# Tuning a nanobody against glycerol dehydratase

Target, glycerol dehydratase from Eubacteriales Family XIII. Incertae Sedis: MLISEGSKPAIMIHVNEKFGGENILDQICHGIEEEGIPYEVKVVNGRDHIAMAYEACQTSRLGVGIGITEGYIALHYEKLEAESPLFCISTHEDMEKIRSMGTNGARLVKRMPFKNLRE

Starting nanobody, numbered sequentially: QVQLVESGGGLVQAGGSLRLSCAASGRISSFKSEGWFRQAPGKEREFVAVVIPIIDIIDYAHSVKGRFTISRDNAKNTVYLQMNSLKPEDTAVYYCAVDQDFFLEIDSAYWGQGTQVTVSS

Folding the sequences together gives this model.
């Protein structure tokens, strides 16, 4: 067994450098925390929430990534095609839907049914 | 356009079993969730079971957990509902449904024509 130690298993959250929405990030993180799954936040040079989420899920040892920009949030999964995330919402949605993006990332890790984002 | 054809319904005694099938054809590549609903006379259509194949998530209505099993044959593009320990309250028209979203919901789903299941006491 020659396994190099990288980051611990975690949902990866990528936020871009110009992201000023700490309230949005807090809601997403609370959604993950409530489900009991570890996560890490990294500031990146991306501007495309989908590409950021895809890179995050490819880096995550749990295979789940979230990309957050000023305008949009994407939740992605390692087995999906790069341009086809699981979920994508505007940062202008209500805070319950924003928190549910985090919840759904954690539920994906646990293979549990997602919270409905249609409303 | 997608086409869904249910089969396997019928009359069965309480405690018996039936297996429903739903064969999908047409433009099926855009669908992410697949499953079953049912509607008893005079009642609203209710969720029964769903599978989300790409991420291996399955869920059931509480009333059927442990008795019904949803499964999928990817080669045949067919979804199955194995119904065991059937009760008279399971009597309904069973509808196959698919959705382009990971949530299988009445308002957005595409529907089959339904198959009657009747459970006699």
């Amino acid at each position: 067994m020659l396994i190099s130690e990288g980051s611990k298993p975690a949902i990866m959250i990528h936020v871009n450098e110009k992201f000023g929405g700490e309230n949005i990030l807090d809601q997403i993180c609370h959604g993950i925390e409530e489900e009991g799954i570890p996560y890490e936040v990294k500031v990146v040079n991306g501007r495309d929430h989908i590409a950021m989420a895809y890179e995050a899920c490819q880096t995550s040892r749990l295979g789940v990534g979230i990309g957050i920009t000023e305008g949009y949030i994407a939740l992605h999964y390692e087995k999906l095609e790069a341009e086809s995330p699981l979920f994508c919402i505007s940062t202008h949605e209500d805070m319950e839907k924003i928190r549910s993006m985090g919840t759904n990332g954690a539920r994906l890790v646990k293979r549990m049914p997602f919270k409905n984002l249609r409303e | 356009q997608v086409q869904l054809v249910e089969s396997g319904g019928g009359l069965v005694q309480a405690g018996g079993s039936l297996r429903l099938s739903c064969a999908a054809s047409g433009r099926i590549s855009s669908f992410k969730s697949e499953g079953w609903f049912r509607q008893a006379p005079g009642k609203e259509r209710e969720f029964v079971a769903v599978v989300i194949p790409i991420i291996d998530i399955i869920d059931y209505a509480h009333s059927v957990k442990g008795r019904f099993t949803i499964s999928r044959d990817n080669a045949k593009n067919t979804v199955y509902l194995q119904m065991n320990s059937l009760k008279p309250e399971d009597t309904a028209v069973y509808y196959c449904a698919v959705d382009q979203d990971f949530f299988l919901e009445i308002d957005s789903a595409y529907w089959g024509q339904g198959t009657q299941v009747t459970v006699s006491s």

Every structure and binding outcome here is a computer prediction, with nothing measured in the lab.

## I57K + F103Y + S108T

Our first baseline, the starting nanobody, has no reliable pose, so the contacts of Ile57 (CDR2), Phe103 and Ser108 (CDR3) are unknown. Is this mutant a stronger binder?

Prediction: No, weaker. Its pose is also uncertain, and no single substitution can be blamed.

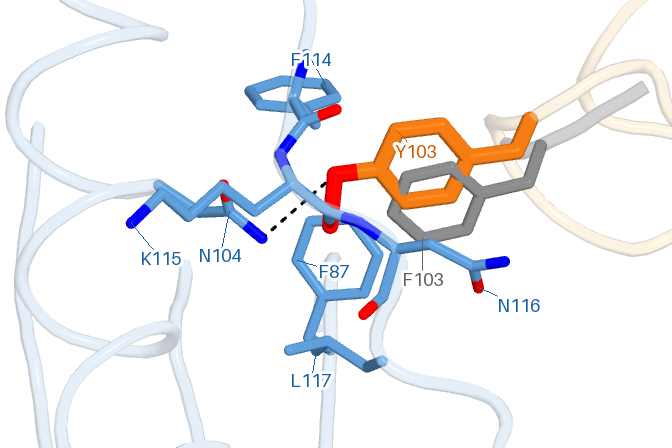
F103Y near target Phe87 and Asn116, with old side chains gray, new ones orange and target residues blue. Dashes in these pictures mark polar contacts in a single prediction; the text counts only contacts that most of the models share.

## D101N

This removes a negative charge from CDR3, at a position with no established contacts. Is it a gain-of-affinity substitution?

Prediction: No, affinity is about the same. The pose stays unresolved, and we keep the baseline.

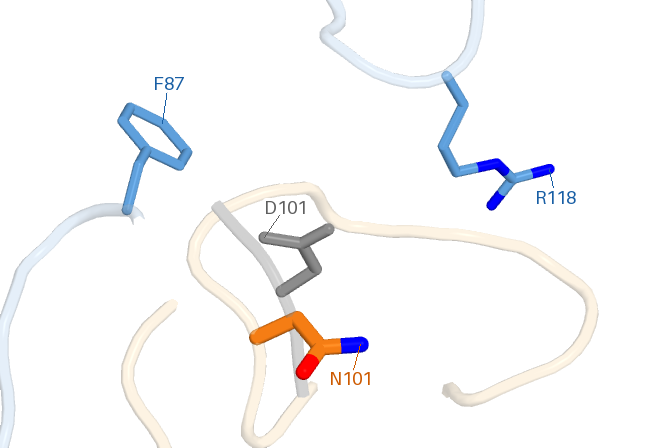
D101N with target Phe87 and Arg118.

## D56Y + D99Y + E105L

Three acidic residues with unknown partners, one in CDR2 and two in CDR3, become bulky and uncharged. Does this raise, lower or preserve binding?

Prediction: Lowers it. No dependable pose emerges to explain why.

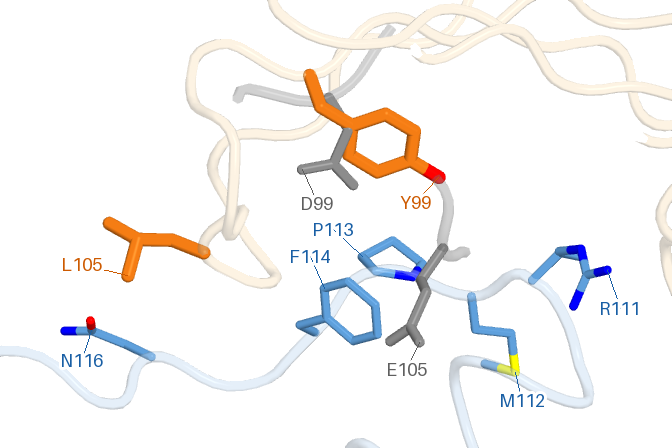
E105L and D99Y near target Arg111 and Phe114, with the old binder overlaid on the new pose.

## D101N + F102Y + F103Y

Still without known contacts, CDR3 trades a charge for an amide and gains two ring hydroxyls. Does this mutant bind more strongly than the baseline?

Prediction: Yes, more strongly, and it becomes the baseline. A defined pose appears: Tyr102 rests on target Leu86, while Tyr103 lies against Phe87, Asn116 and Arg118 and hydrogen-bonds to the Leu117 backbone. Asn101 just grazes Arg118. Tyrosine plausibly suits this mix of greasy and polar surface, though credit belongs to the trio together.

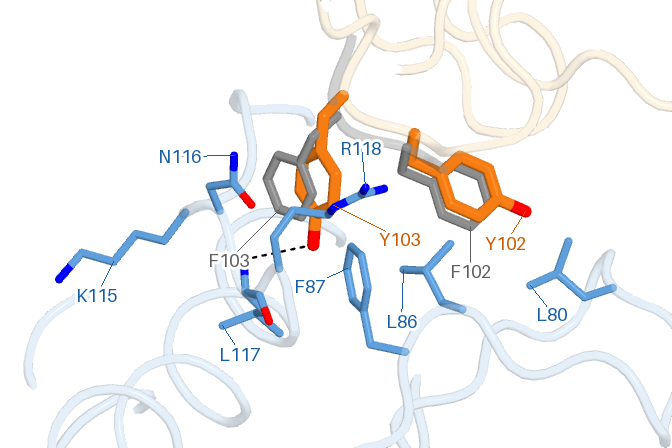
F102Y and F103Y with target Leu86, Phe87 and Leu117.

## Y102W

The binder's Tyr102 sits on target Leu86. Does a larger ring bring a gain in affinity?

Prediction: No, affinity is essentially unchanged, so tyrosine stays. Trp102 touches Leu86, Phe87 and Phe114 and hydrogen-bonds to the Leu86 backbone. Its neighbor Tyr103 gains a bond to the target's Lys115 backbone but leaves Arg118. The site seems to accept either ring.

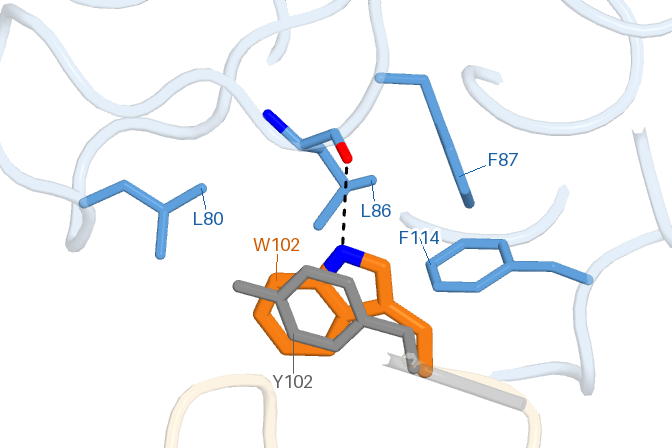
Y102W with target Leu86, Phe87 and Phe114.

## Y102Q

Now a flexible amide replaces the ring on target Leu86. Does binding rise, fall or hold?

Prediction: It falls, and the pose becomes uncertain. Glutamine probably lacks the broad nonpolar face that tyrosine and tryptophan both offer the leucine.

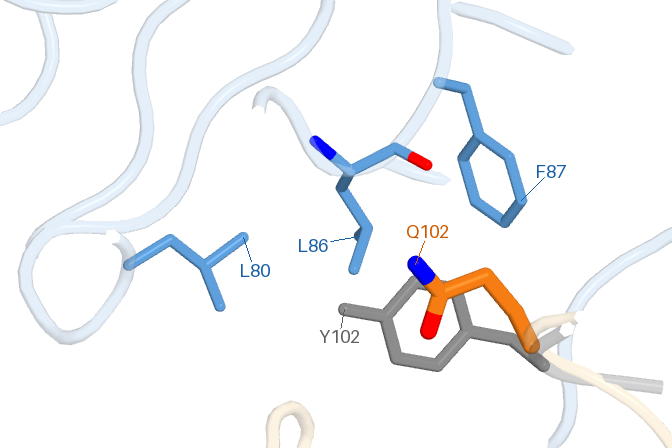
Y102Q overlaid on the earlier pose, near target Leu80 and Leu86.

## D59N + Y103K

In CDR2, Asp59 touches target Pro113. Tyr103 contacts Phe87, Asn116, Arg118 and the Leu117 backbone. Is this mutant stronger than the baseline?

Prediction: No, weaker, with no settled pose. Swapping a ring for a positive charge near target Arg118 could be costly, but D59N may contribute too.

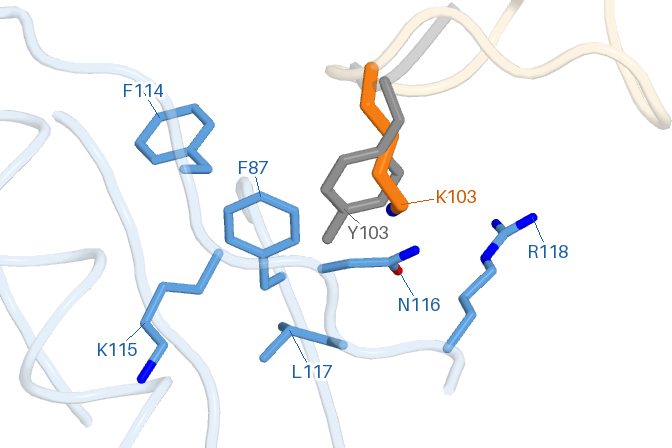
Y103K with target Phe87, Asn116 and Arg118.

## I55F

Ile55 in CDR2 nestles among target Tyr77, Leu86, Leu108 and Phe114, and its backbone hydrogen-bonds to Arg111. Is I55F a gain-of-affinity substitution?

Prediction: Yes, affinity improves, and Phe55 joins the baseline. It keeps the same partners, perhaps filling this hydrophobic patch more fully in this pose. Nearby, binder Ile52 picks up Phe114 and Ile57 picks up Pro113, while Ile54 lets go of Leu80.

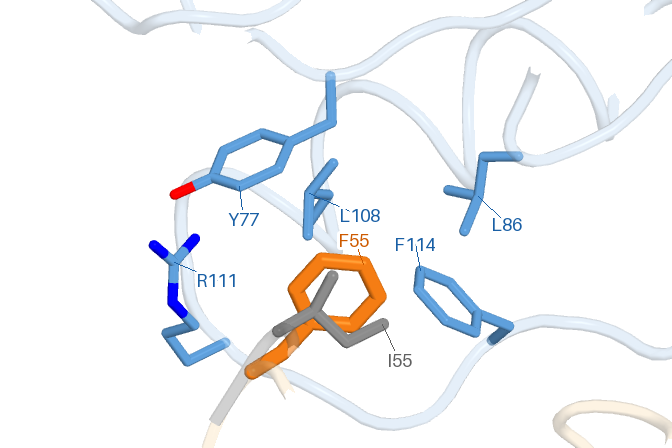
I55F with target Tyr77, Leu86, Leu108 and Phe114.

## E105Y

Glu105 in CDR3 forms a salt bridge with target Arg118 and a hydrogen bond with Asn116, but lies close to the like-charged Glu119. Does tyrosine raise, lower or preserve binding?

Prediction: Raises it greatly, giving a new baseline. Tyr105 lies against Arg118, and the binder's Asp107 takes over the salt bridge. Phe55 also gains packing against Arg111, though Tyr102 and Tyr103 shed some contacts. The likely benefit is relief from repulsion while the arginine keeps an acidic partner.

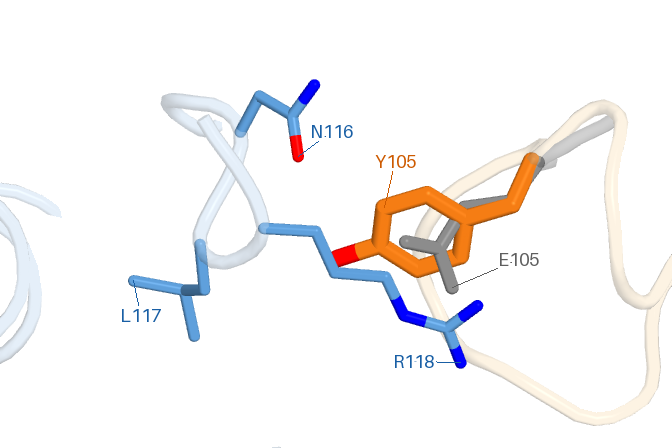
E105Y with target Asn116 and Arg118, the old binder overlaid on the new pose.

## D59I

This puts a hydrophobic side chain where Asp59 meets target Pro113. Is the mutant a stronger binder than the baseline?

Prediction: No, far weaker, and the pose is no longer reliable. Isoleucine looks like a natural partner for proline, so the contacts don't explain this.

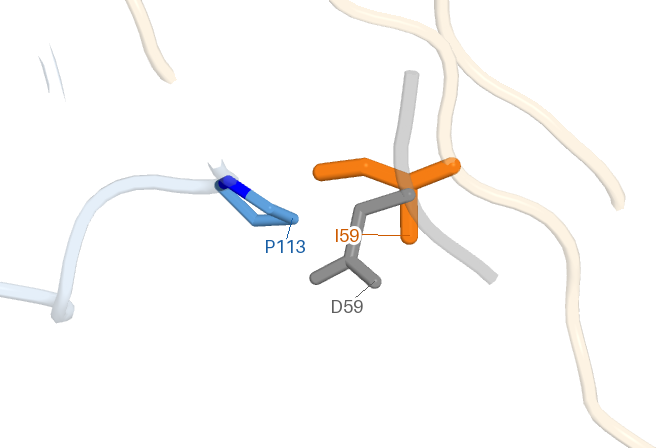
D59I with target Pro113.

## F55I

Phe55 now leans on target Tyr77, Leu86, Leu108 and Arg111. Does restoring isoleucine gain affinity?

Prediction: No, it reduces affinity. Ile55 touches Tyr77, Leu108 and Phe114 and regains its backbone bond to Arg111, but misses Leu86. Binder Ile57 also loses Pro113. In this arrangement, the larger ring again seems the better fit.

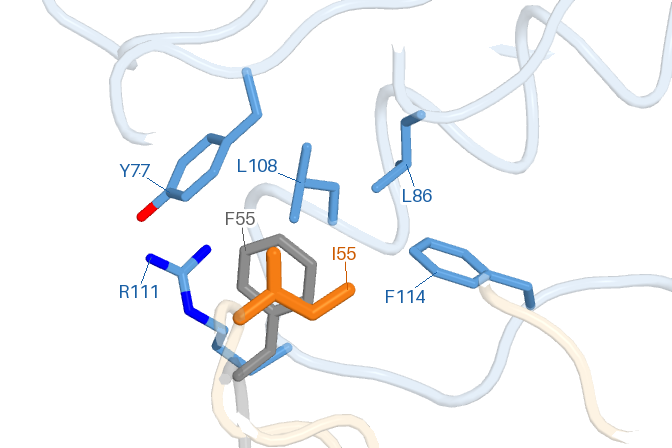
F55I with target Tyr77, Leu86 and Leu108.

## D59V

Valine, a smaller branched residue, replaces the aspartate against target Pro113. Does binding go up, go down or stay level?

Prediction: It goes down sharply. Val59 still reaches Pro113, and Tyr105 gains a hydrogen bond to Asn116, but Ile57 loses Pro113 and Tyr103 loses Phe114. The cost may lie in these disturbances elsewhere on the binder.

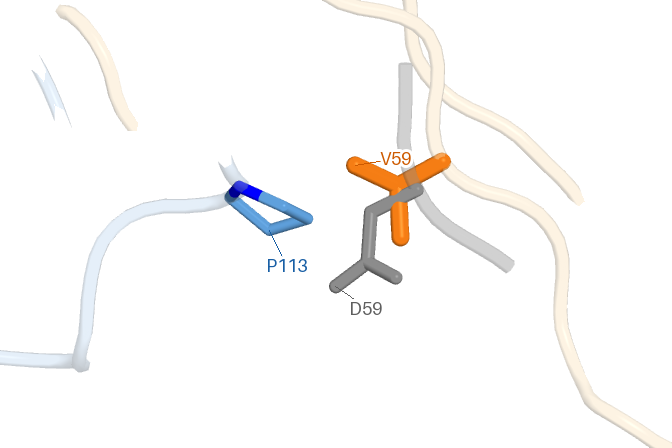
D59V with target Pro113.

## Y105W

Tyr105 lies along target Arg118. Does the tryptophan mutant outperform the baseline?

Prediction: No, it binds far more weakly. Trp105 covers both Asn116 and Arg118, yet binder Tyr103 comes off Phe114 and Lys115, and Phe55 comes off Arg111. The bigger ring may be pushing other residues out of place.

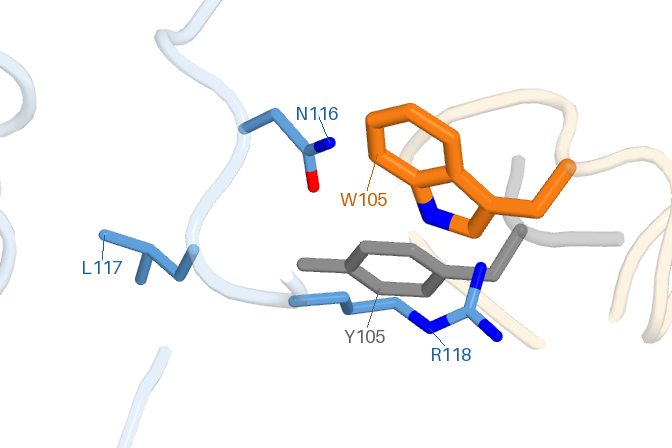
Y105W with target Asn116 and Arg118.

## I58V + D59I + I106E

In CDR2, Ile58 brushes target Pro113 and Asp59 rests against it. Ile106 in CDR3 has no lasting contact. Does this set gain affinity?

Prediction: No, it greatly reduces affinity and leaves the pose undefined. D59I alone does likewise, so we learn little about the other two.

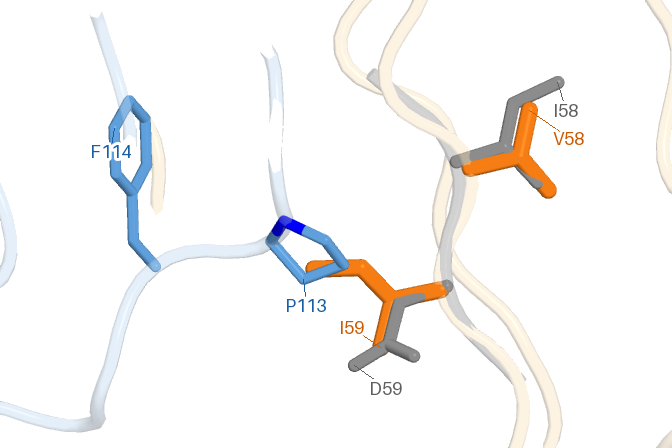
I58V and D59I overlaid on the earlier pose, near target Pro113 and Phe114.

## I52E

Ile52 in CDR2 presses on target Phe114. Does glutamate raise, lower or preserve binding?

Prediction: Lowers it substantially. Glu52 finds no stable partner, and binder Tyr103 loses Phe114, Lys115 and Asn116. A charge is probably unwelcome beside this nonpolar ring, with effects that spread to CDR3.

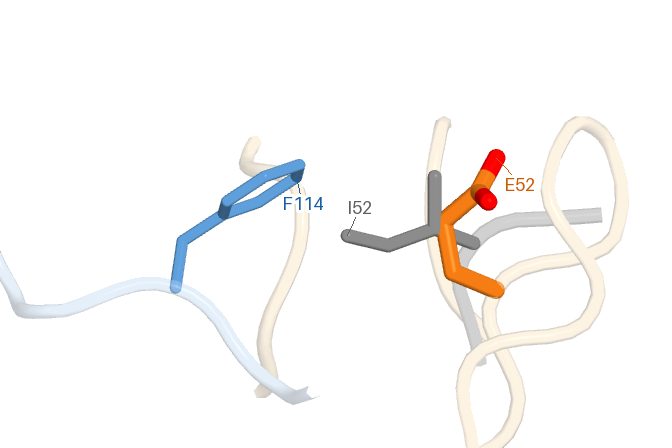
I52E with target Phe114.

## I52Y + F55W + S108L

Three binder residues grow: Ile52 on target Phe114, Phe55 on the patch around Tyr77, and Ser108, which skims Arg118. Is this mutant stronger than the baseline?

Prediction: No, far weaker, with no trustworthy pose. Crowding is plausible, but we cannot pin it on one substitution.

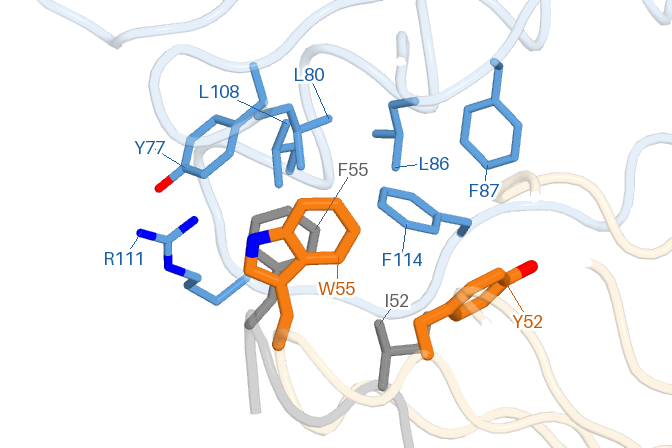
I52Y and F55W with target Tyr77, Leu86 and Phe114.

## F55I + D107P

Phe55 contacts target Tyr77, Leu86, Leu108 and Arg111, while Asp107 pairs with Arg118. Is this a gain-of-affinity combination?

Prediction: No, affinity drops steeply and the pose is unresolved. The loss exceeds that of F55I alone, suggesting that proline adds harm by removing the salt bridge or constraining CDR3.

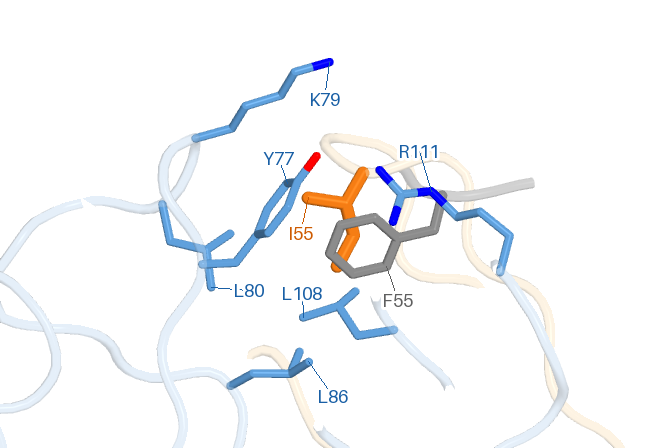
F55I with target Tyr77, Lys79 and Leu80.

## F55I + D59I

Phe55 occupies the patch around target Tyr77 and Leu86, and Asp59 touches Pro113. Each substitution alone weakens this baseline's predicted binding. Together, do they raise, lower or preserve it?

Prediction: They raise it, and both are kept. CDR2 settles differently. Ile55 shifts to Tyr77, Lys79 and Leu80, while Ile59 spreads over Arg111, Met112, Pro113 and Phe114. Binder Ile57 moves from Met112 and Pro113 to Tyr77, and Ile52 leaves Phe114. Framework Phe47 reaches Pro113, and Asn101 hydrogen-bonds to Arg118. The smaller residue at 55 may permit a shift that gives Ile59 a proper seat.

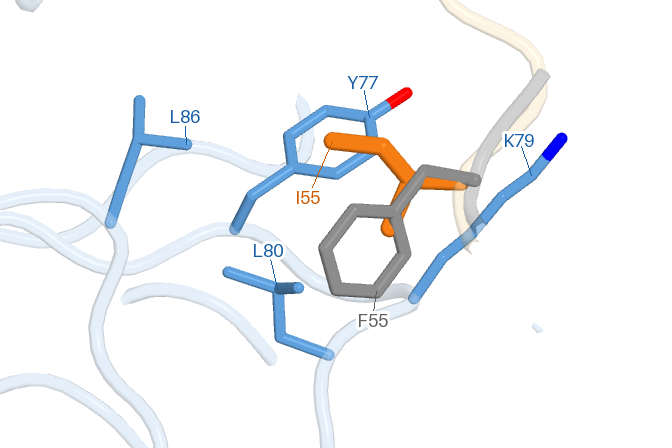
F55I with target Tyr77, Lys79 and Leu80, the old binder overlaid on the new pose.

## The resulting design

That mutant is the best overall, with a confidently modeled interface and far stronger predicted binding than the start. It carries D59I + D101N + F102Y + F103Y + E105Y, with position 55 back at isoleucine.

Final sequence: QVQLVESGGGLVQAGGSLRLSCAASGRISSFKSEGWFRQAPGKEREFVAVVIPIIDIIIYAHSVKGRFTISRDNAKNTVYLQMNSLKPEDTAVYYCAVDQNYYLYIDSAYWGQGTQVTVSS

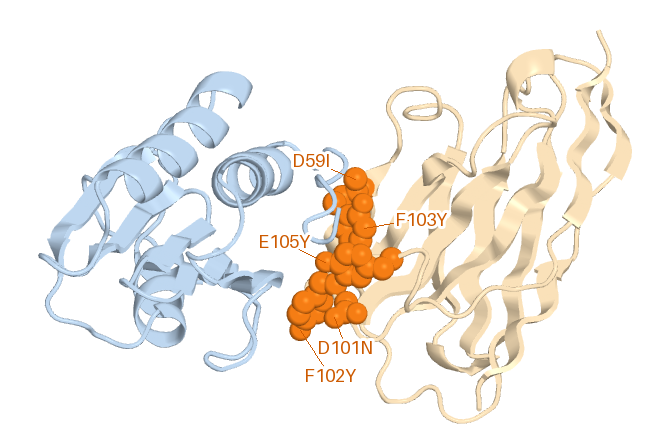
The final complex, target pale blue and binder pale orange, with side chains that differ from the start as orange spheres.

## What this target wants

The predictions favor a hydrophobic CDR2. Binder Ile55 and Ile57 share target Tyr77, while Ile59 covers Arg111 through Phe114, helped by Phe47 at Pro113. Positions 55 and 59 are best chosen together: Phe55 does well with Asp59, and isoleucine at both does better still.

In CDR3, they favor aromatics. Position 102 takes tyrosine against target Leu80, Pro85 and Leu86, with a hydrogen bond to Ser84; tryptophan did as well in an earlier baseline. Tyr103 covers Phe87, Phe114 and Asn116. Tyr105 lies on Asn116 and Arg118, and Asn101 gives that arginine a polar partner.

They disfavor glutamate at binder position 52, glutamine at 102, glutamate or tryptophan at 105, a branched hydrophobe at 59 while Phe55 remains, and probably proline at 107. Extra contacts at one residue are a poor guide when its neighbors lose theirs.